The target is the putative ribosomal N-acetyltransferase YdaF from Acidimicrobiaceae.

Target sequence: MLRPLRDTDFDRWNEVRVRCGDWLTQWEPLPPEGWGDPNGKRLYQSRCVAREQESRLGSAYAFGVFLEDNFIGEANLSGIQRGPVQTANIGYWIDKERAGKGYIPEAVAVIFKFAFEDLGLHRIAISIVPRNEPSHGVITKLGIRHEGIAVRYIEINGAWEDHDIFAITVEEWIERRRFFMDNFILRTPHR

Starting minibinder sequence: MSSFYRKLAAIELSKEDFEKLEKLLEELKEKAEKDKNDDIVVVKPELDDDEGPMINFLAIFPNFGNITSYLFNFYYDKKSGKYYLLIEQNN

Modelled complex:
Amino acid sequence: MLRPLRDTDFDRWNEVRVRCGDWLTQWEPLPPEGWGDPNGKRLYQSRCVAREQESRLGSAYAFGVFLEDNFIGEANLSGIQRGPVQTANIGYWIDKERAGKGYIPEAVAVIFKFAFEDLGLHRIAISIVPRNEPSHGVITKLGIRHEGIAVRYIEINGAWEDHDIFAITVEEWIERRRFFMDNFILRTPHR
Amino acid sequence: MSSFYRKLAAIELSKEDFEKLEKLLEELKEKAEKDKNDDIVVVKPELDDDEGPMINFLAIFPNFGNITSYLFNFYYDKKSGKYYLLIEQNN
């Protein structure tokens, strides 16, 4: 199940972030010097307020991923551009103990449906550091087209890293809608 | 792990500058609410005991159909005794 994170989800969110540690943060930008605790309650609450307003204004949609009320990760739709571009990006992460079990592919497929059918976007992109094998596993399961390499695109854990760029357009979504519905969206066994 | 918020900057503020910004942000909050301006959201979170002042300021910058949001957190760090502005970007 996908829903926005609330103030009351902090303890569950924090437990996963702290326990997973470098397994997650090795794929994330370093906080600037002086940032404080990126897993702290003050900044978490601040982000919850911001996420709610961004969703209301259509600028981004952030979701917690839940398995029977258990928090297991996040997936978001961000970088929404309208006008002649009509694109957005998807990012995701999952609890190390839940990885590789098909939960993120299901979440991403639901976000594709939302983005193309409810928001009317034309294109969705996902960028992944080449050596990030767990994140590439999601792409492989979904069968998303590789477009190329963005050279030193984003600073990750202290270094400017190349990213593989993957994308799906609304035309590809329409052509493959049955595949996504049958294998990821409707297949979910009661969960 | 991509497309999550980027942590752009952490900027130390003087107490005087923090207090000026706090007053300005209260004025902006009132004006945005009166004008129904959704591009600016100012919130003072209710915080647990002994926490210093904190103000969230979310600014939305439309640019030819592109919507960029910035979250500015103004807060006092009681442990260090310093005032901070933290800047995050989503988009």

All structures here are computer models of the target and binder together, and the binding outcomes are predicted from them, not measured.

## Candidate 1

With S69N+I87V+N90H, predicted affinity is lower than for the starting design, which remains the running best. Binder S69 and N90 each hydrogen-bond to the target's helical E54, while I87 only grazes target W35. The candidate cannot be placed reliably, so its contacts are unknown, but the larger polar replacements may fit poorly around the glutamate.

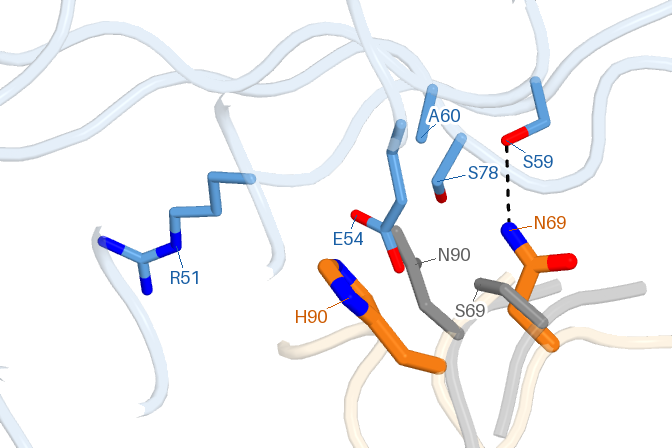
N90H and S69N near target R51, E54 and S59, with old side chains gray, new ones orange and target residues blue. These views use one predicted model apiece and draw its polar contacts as dashes; the description keeps to bonds found in a majority of the models.

## Candidate 2

M1R+D38E+L71Y lowers predicted affinity and is dropped. In the running best, binder M1 lies against target W27 and W93, D38 against target L57, and L71 against target A50. No dependable pose emerges. Tyrosine may be too bulky for a strand position facing the helix at a small alanine.

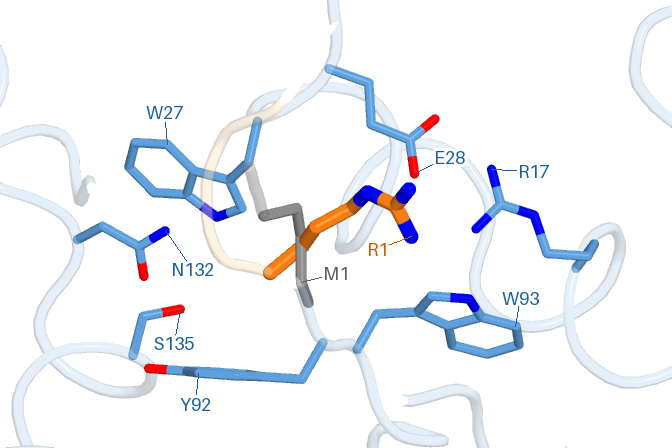
M1R with target W27, Y92 and W93.

## Candidate 3

For A10M+V41D+Y76Q, predicted affinity is again lower, and the starting design stays. Binder A10 rests on target G34 and W35, V41 packs against target Q53, and the Y76 backbone hydrogen-bonds to target R42. The new arrangement is uncertain. Methionine could crowd the target loop, and aspartate is generally a poor substitute for valine in a strand.

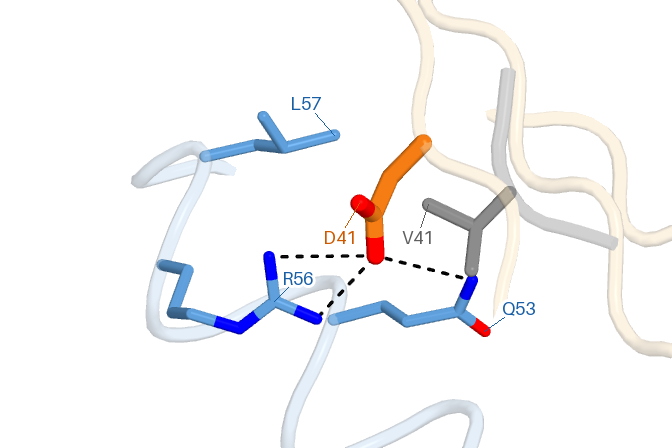
V41D with target Q53, R56 and L57.

## Candidate 4

Y5R+L71N+L86Y gives much lower predicted affinity and is set aside. Binder Y5 packs against target R51 and hydrogen-bonds to target E54, L71 covers target A50, and L86 meets target W35 and L43. With no trustworthy model of the candidate, one can only infer that adding charge and polarity disrupts these packing surfaces.

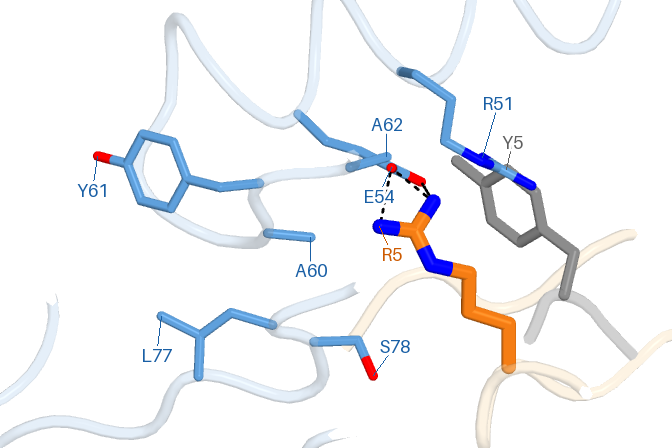
Y5R with target R51, E54 and A60.

## Candidate 5

Combining E51F+E88K+N91Y leaves predicted affinity much lower, so the running best is unchanged. Binder E51 forms a salt bridge with target R42, E88 leans on target W35, and N91 hydrogen-bonds to the backbone of target G79. The pose is unresolved, but phenylalanine cannot keep the salt bridge, and losing both glutamates plausibly suits this arginine-rich face poorly.

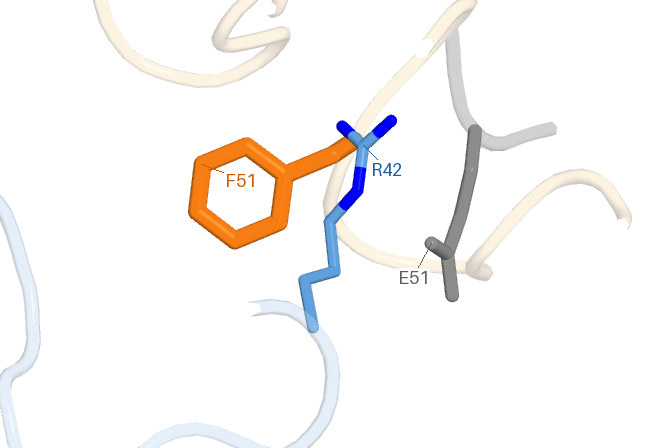
E51F, overlaid on the earlier design's pose, with target R42.

## Candidate 6

L47V+L58P+L86F is predicted to have much lower affinity and is discarded. The binder's leucines at 47, 58 and 86 pack against target R42, Q53, and the W35 and L43 pair, respectively. No convincing complex results. Proline is a natural suspect, since it removes a backbone hydrogen-bond donor from a strand, though the other mutations may contribute.

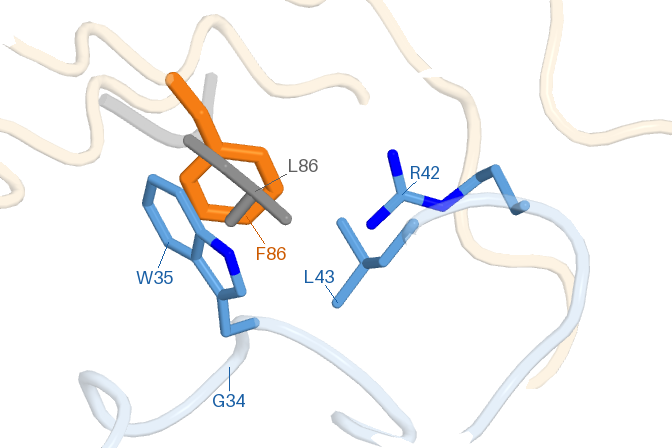
L86F with target G34, W35, R42 and L43.

## Candidate 7

With E51G+L86F+E88R, predicted affinity is much lower, and the starting design still leads. Glycine removes the salt bridge to target R42, while the other mutations alter binder side chains lying on target W35. The candidate has no reliable pose. It echoes the charge changes of candidate 5 and the aromatic substitutions of candidates 4 and 6, so either could be responsible.

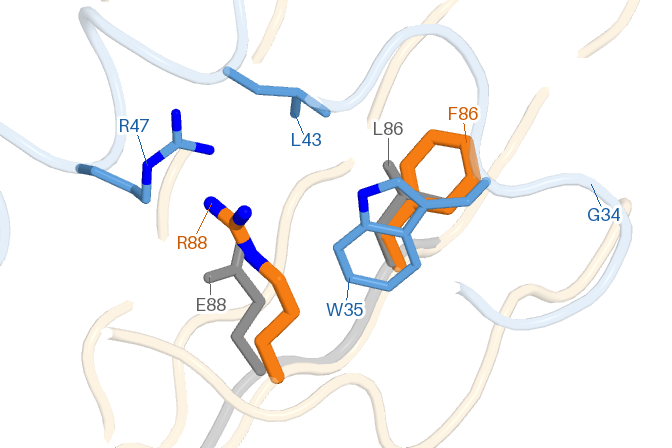
L86F and E88R, overlaid on the earlier design's pose, with target W35, L43 and R47.

## Candidate 8

I40L+P62F+N66P gives much higher predicted affinity and becomes the running best. Binder position 62, previously without a steady contact, now packs against target S59. Binder P66 retains the asparagine's contact with target Q81 and adds G79, while position 40 stays off the interface.

Elsewhere, binder Y5 shifts from target R51 to R47, K7 gains target P38, V43 takes over target Q53 from V41, and D38 leaves target L57. Added packing and a stiffer binder loop may explain the gain, but no mutation is tested alone.

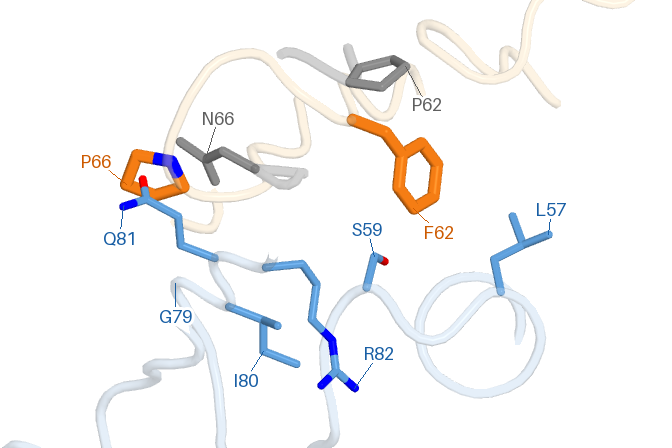
N66P and P62F with target S59, G79 and Q81.

## Candidate 9

For F4N+Y5K+S69R, predicted affinity is much lower, and candidate 8 is retained. Binder F4 lies against target E74, N76, Y92 and W93. Binder Y5 packs against target R47 and, like S69, hydrogen-bonds to target E54. The new contacts cannot be established. Lysine and arginine might seem good partners for E54, but their length and the nearby target arginines may count against them.

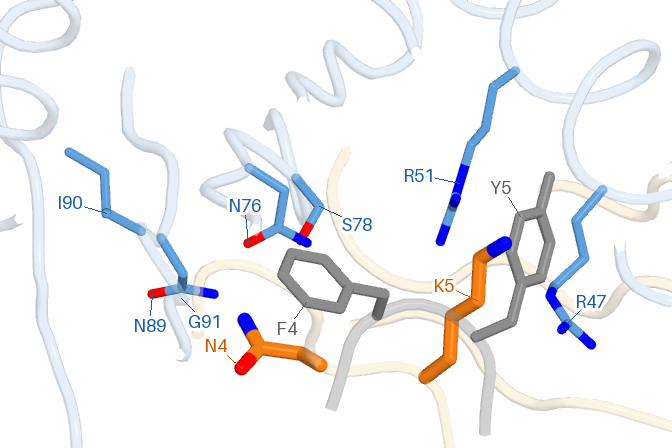
F4N and Y5K, overlaid on the earlier design's pose, with target R47, R51 and N76.

## Candidate 10

M1G+V43F+P45N makes predicted affinity much higher, and all three mutations carry forward. Binder F43 keeps the valine's contact with target Q53 and extends to L57. Binder N45 still packs against target V49 and adds a hydrogen bond to Q53, which proline could not make. Binder position 1 gives up target Y92 and merely brushes S127, N132 and S135.

Binder F62 also reaches target L57, and D49 gains a salt bridge with target R42. Fuller coverage of the target helix is a plausible source of the improvement.

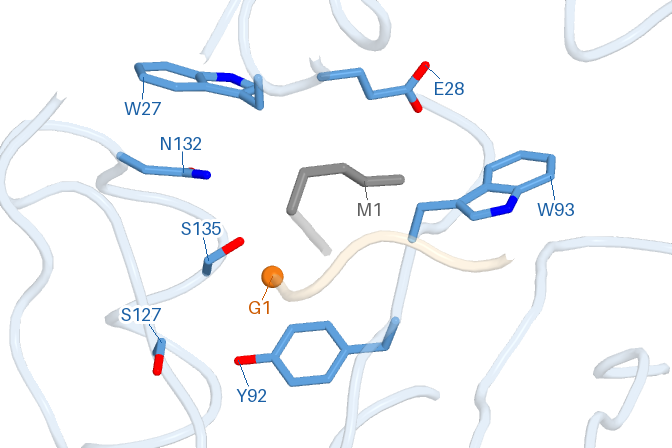
M1G with target Y92, S127, N132 and S135.

## Candidate 11

With D50P+N56D+N91H, predicted affinity is essentially unchanged, so candidate 10 stays. Binder position 50 makes no lasting contact either way, D56 preserves the asparagine's hydrogen bond to target S46, and position 91 still only skims target S78 and G79. Binder S3 gains hydrogen bonds to target E74 and W93 without evident net benefit.

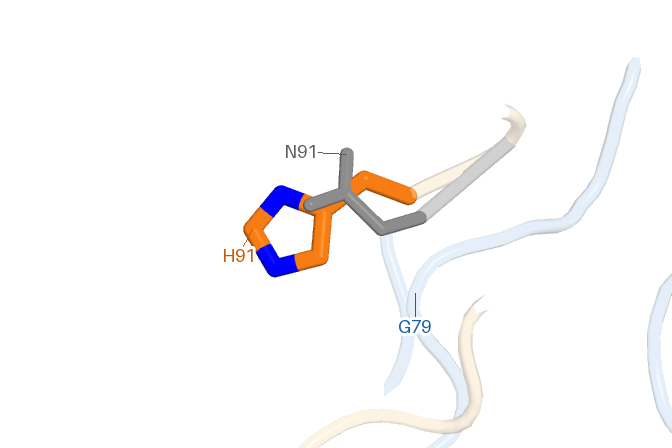
N91H with target G79.

## Candidate 12

A9S+L86I+N91A lowers predicted affinity and is not kept. Binder positions 9 and 91 are marginal before and after, while I86 touches target L43 as well as the W35 that leucine met. The binder's first residues gain contacts with target Y92, N132 and S135. However, binder Y5 loses its packing on target R47 and its hydrogen bond to E54, and binder K7 loses target P31. These indirect losses may outweigh the gains.

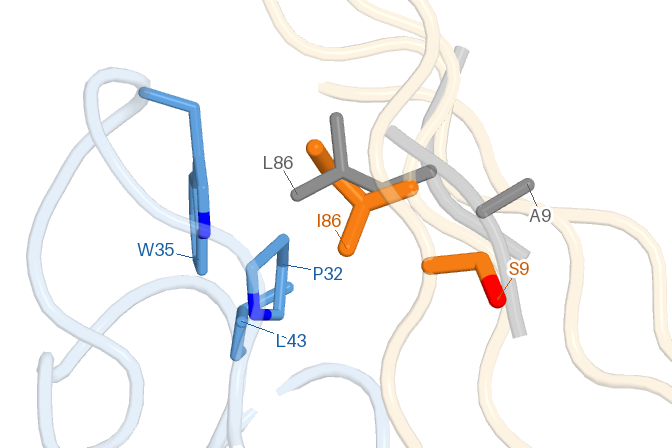
L86I and A9S with target P32, W35 and L43.

## Candidate 13

Predicted affinity is higher with F4G+K7P+Y84K, which becomes the running best. Binder P7 keeps the lysine's packing against target P31, P32 and W35 but loses P38, and binder R6 gains target P29. Binder K84 lightly touches target G34, where tyrosine had no steady partner.

Binder G4 gives up the phenylalanine's packing against target E74, A75, N76 and W93, and binder D49 loses its salt bridge. The contacts alone therefore do not explain the gain. Proline may help by restraining the binder against the target's proline-rich loop.

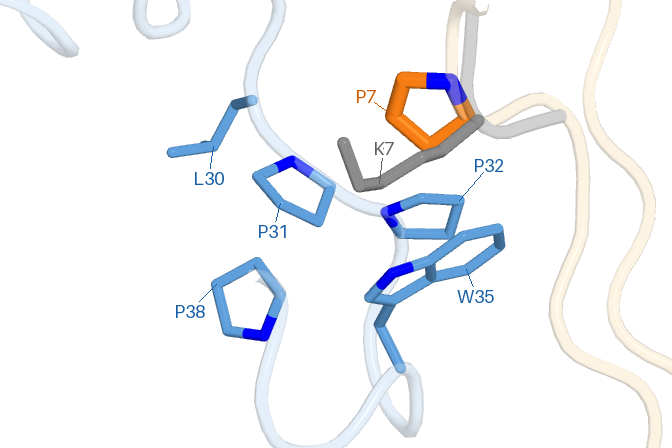
K7P with target P31, P32, W35 and P38.

## Candidate 14

S2N+Y5F+M54L yields much lower predicted affinity, leaving candidate 13 in place. Binder S2 barely reaches target E28, and M54 packs against target R42 and S46. Binder Y5 lies on target R47, A50 and E54, hydrogen-bonding to the last. No credible pose is found. Phenylalanine lacks the tyrosine hydroxyl, which may matter, although branched leucine could also fit worse than flexible methionine.

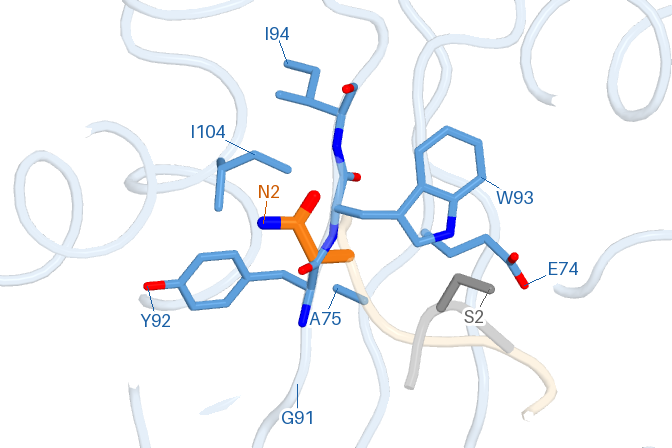
S2N, overlaid on the earlier design's pose, with target E74, Y92 and W93.

## Candidate 15

For Y5Q+I60R+G65F, predicted affinity is much lower, and the mutations are dropped. Binder Y5 and I60 both pack against target E54, while G65 sits at the fringe of target I80 and Q81. The candidate's placement is uncertain. Glutamine can hydrogen-bond but lacks a ring, arginine replaces a compact nonpolar contact, and phenylalanine may strain a loop that had glycine.

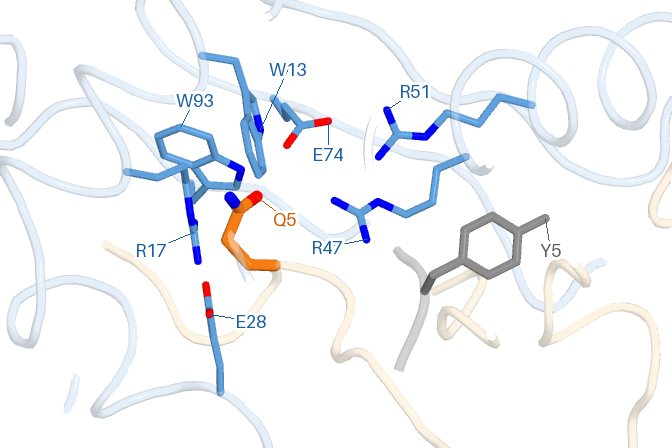
Y5Q, overlaid on the earlier design's pose, with target R47 and R51.

## What the predictions favor

Candidate 13 is the best design overall, with a confidently modeled interface and much higher predicted affinity than the start. It carries M1G+F4G+K7P+I40L+V43F+P45N+P62F+N66P+Y84K.

Final sequence: GSSGYRPLAAIELSKEDFEKLEKLLEELKEKAEKDKNDDLVVFKNELDDDEGPMINFLAIFFNFGPITSYLFNFYYDKKSGKYKLLIEQNN

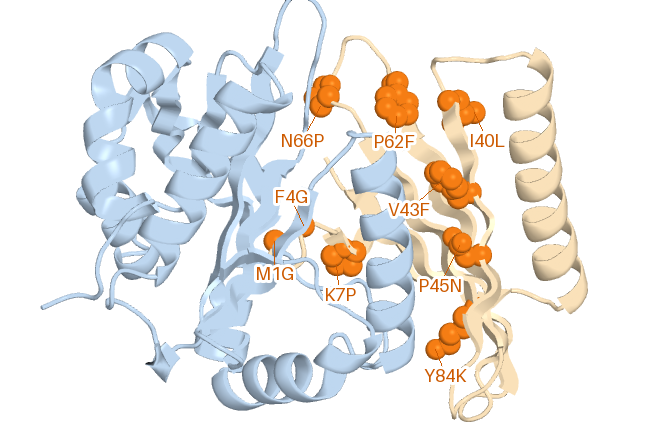
The final complex, with the target pale blue, the binder pale orange and side chains that differ from the start as orange spheres.

The predictions favor broad coverage of the target helix from R42 to L57. Binder M54, L58 and L71 supply nonpolar packing, and aromatic F43 and F62 cover target L57. Short polar binder side chains supply hydrogen bonds: S69 and N90 to target E54, N56 and N73 to target S46, and N45 to target Q53. Binder Y5 combines ring packing with a hydrogen bond to target E54, and every candidate replacing it has much lower predicted affinity. Acidic binder E51 and E88 pair with target R42 and R47.

Beside the helix, the models favor compact nonpolar residues: binder P7, A10 and L86 around target W35, and binder P66 and I67 along target G79 to Q81. Large side chains at binder positions 1 and 4 appear dispensable.

Because mutations always come in groups, the cautions are inferences. The predictions argue against replacing binder Y5, removing the acids at 51 and 88, putting aromatics at 86 or proline at 58, and exchanging the binder's partners of target E54 for long, positively charged side chains.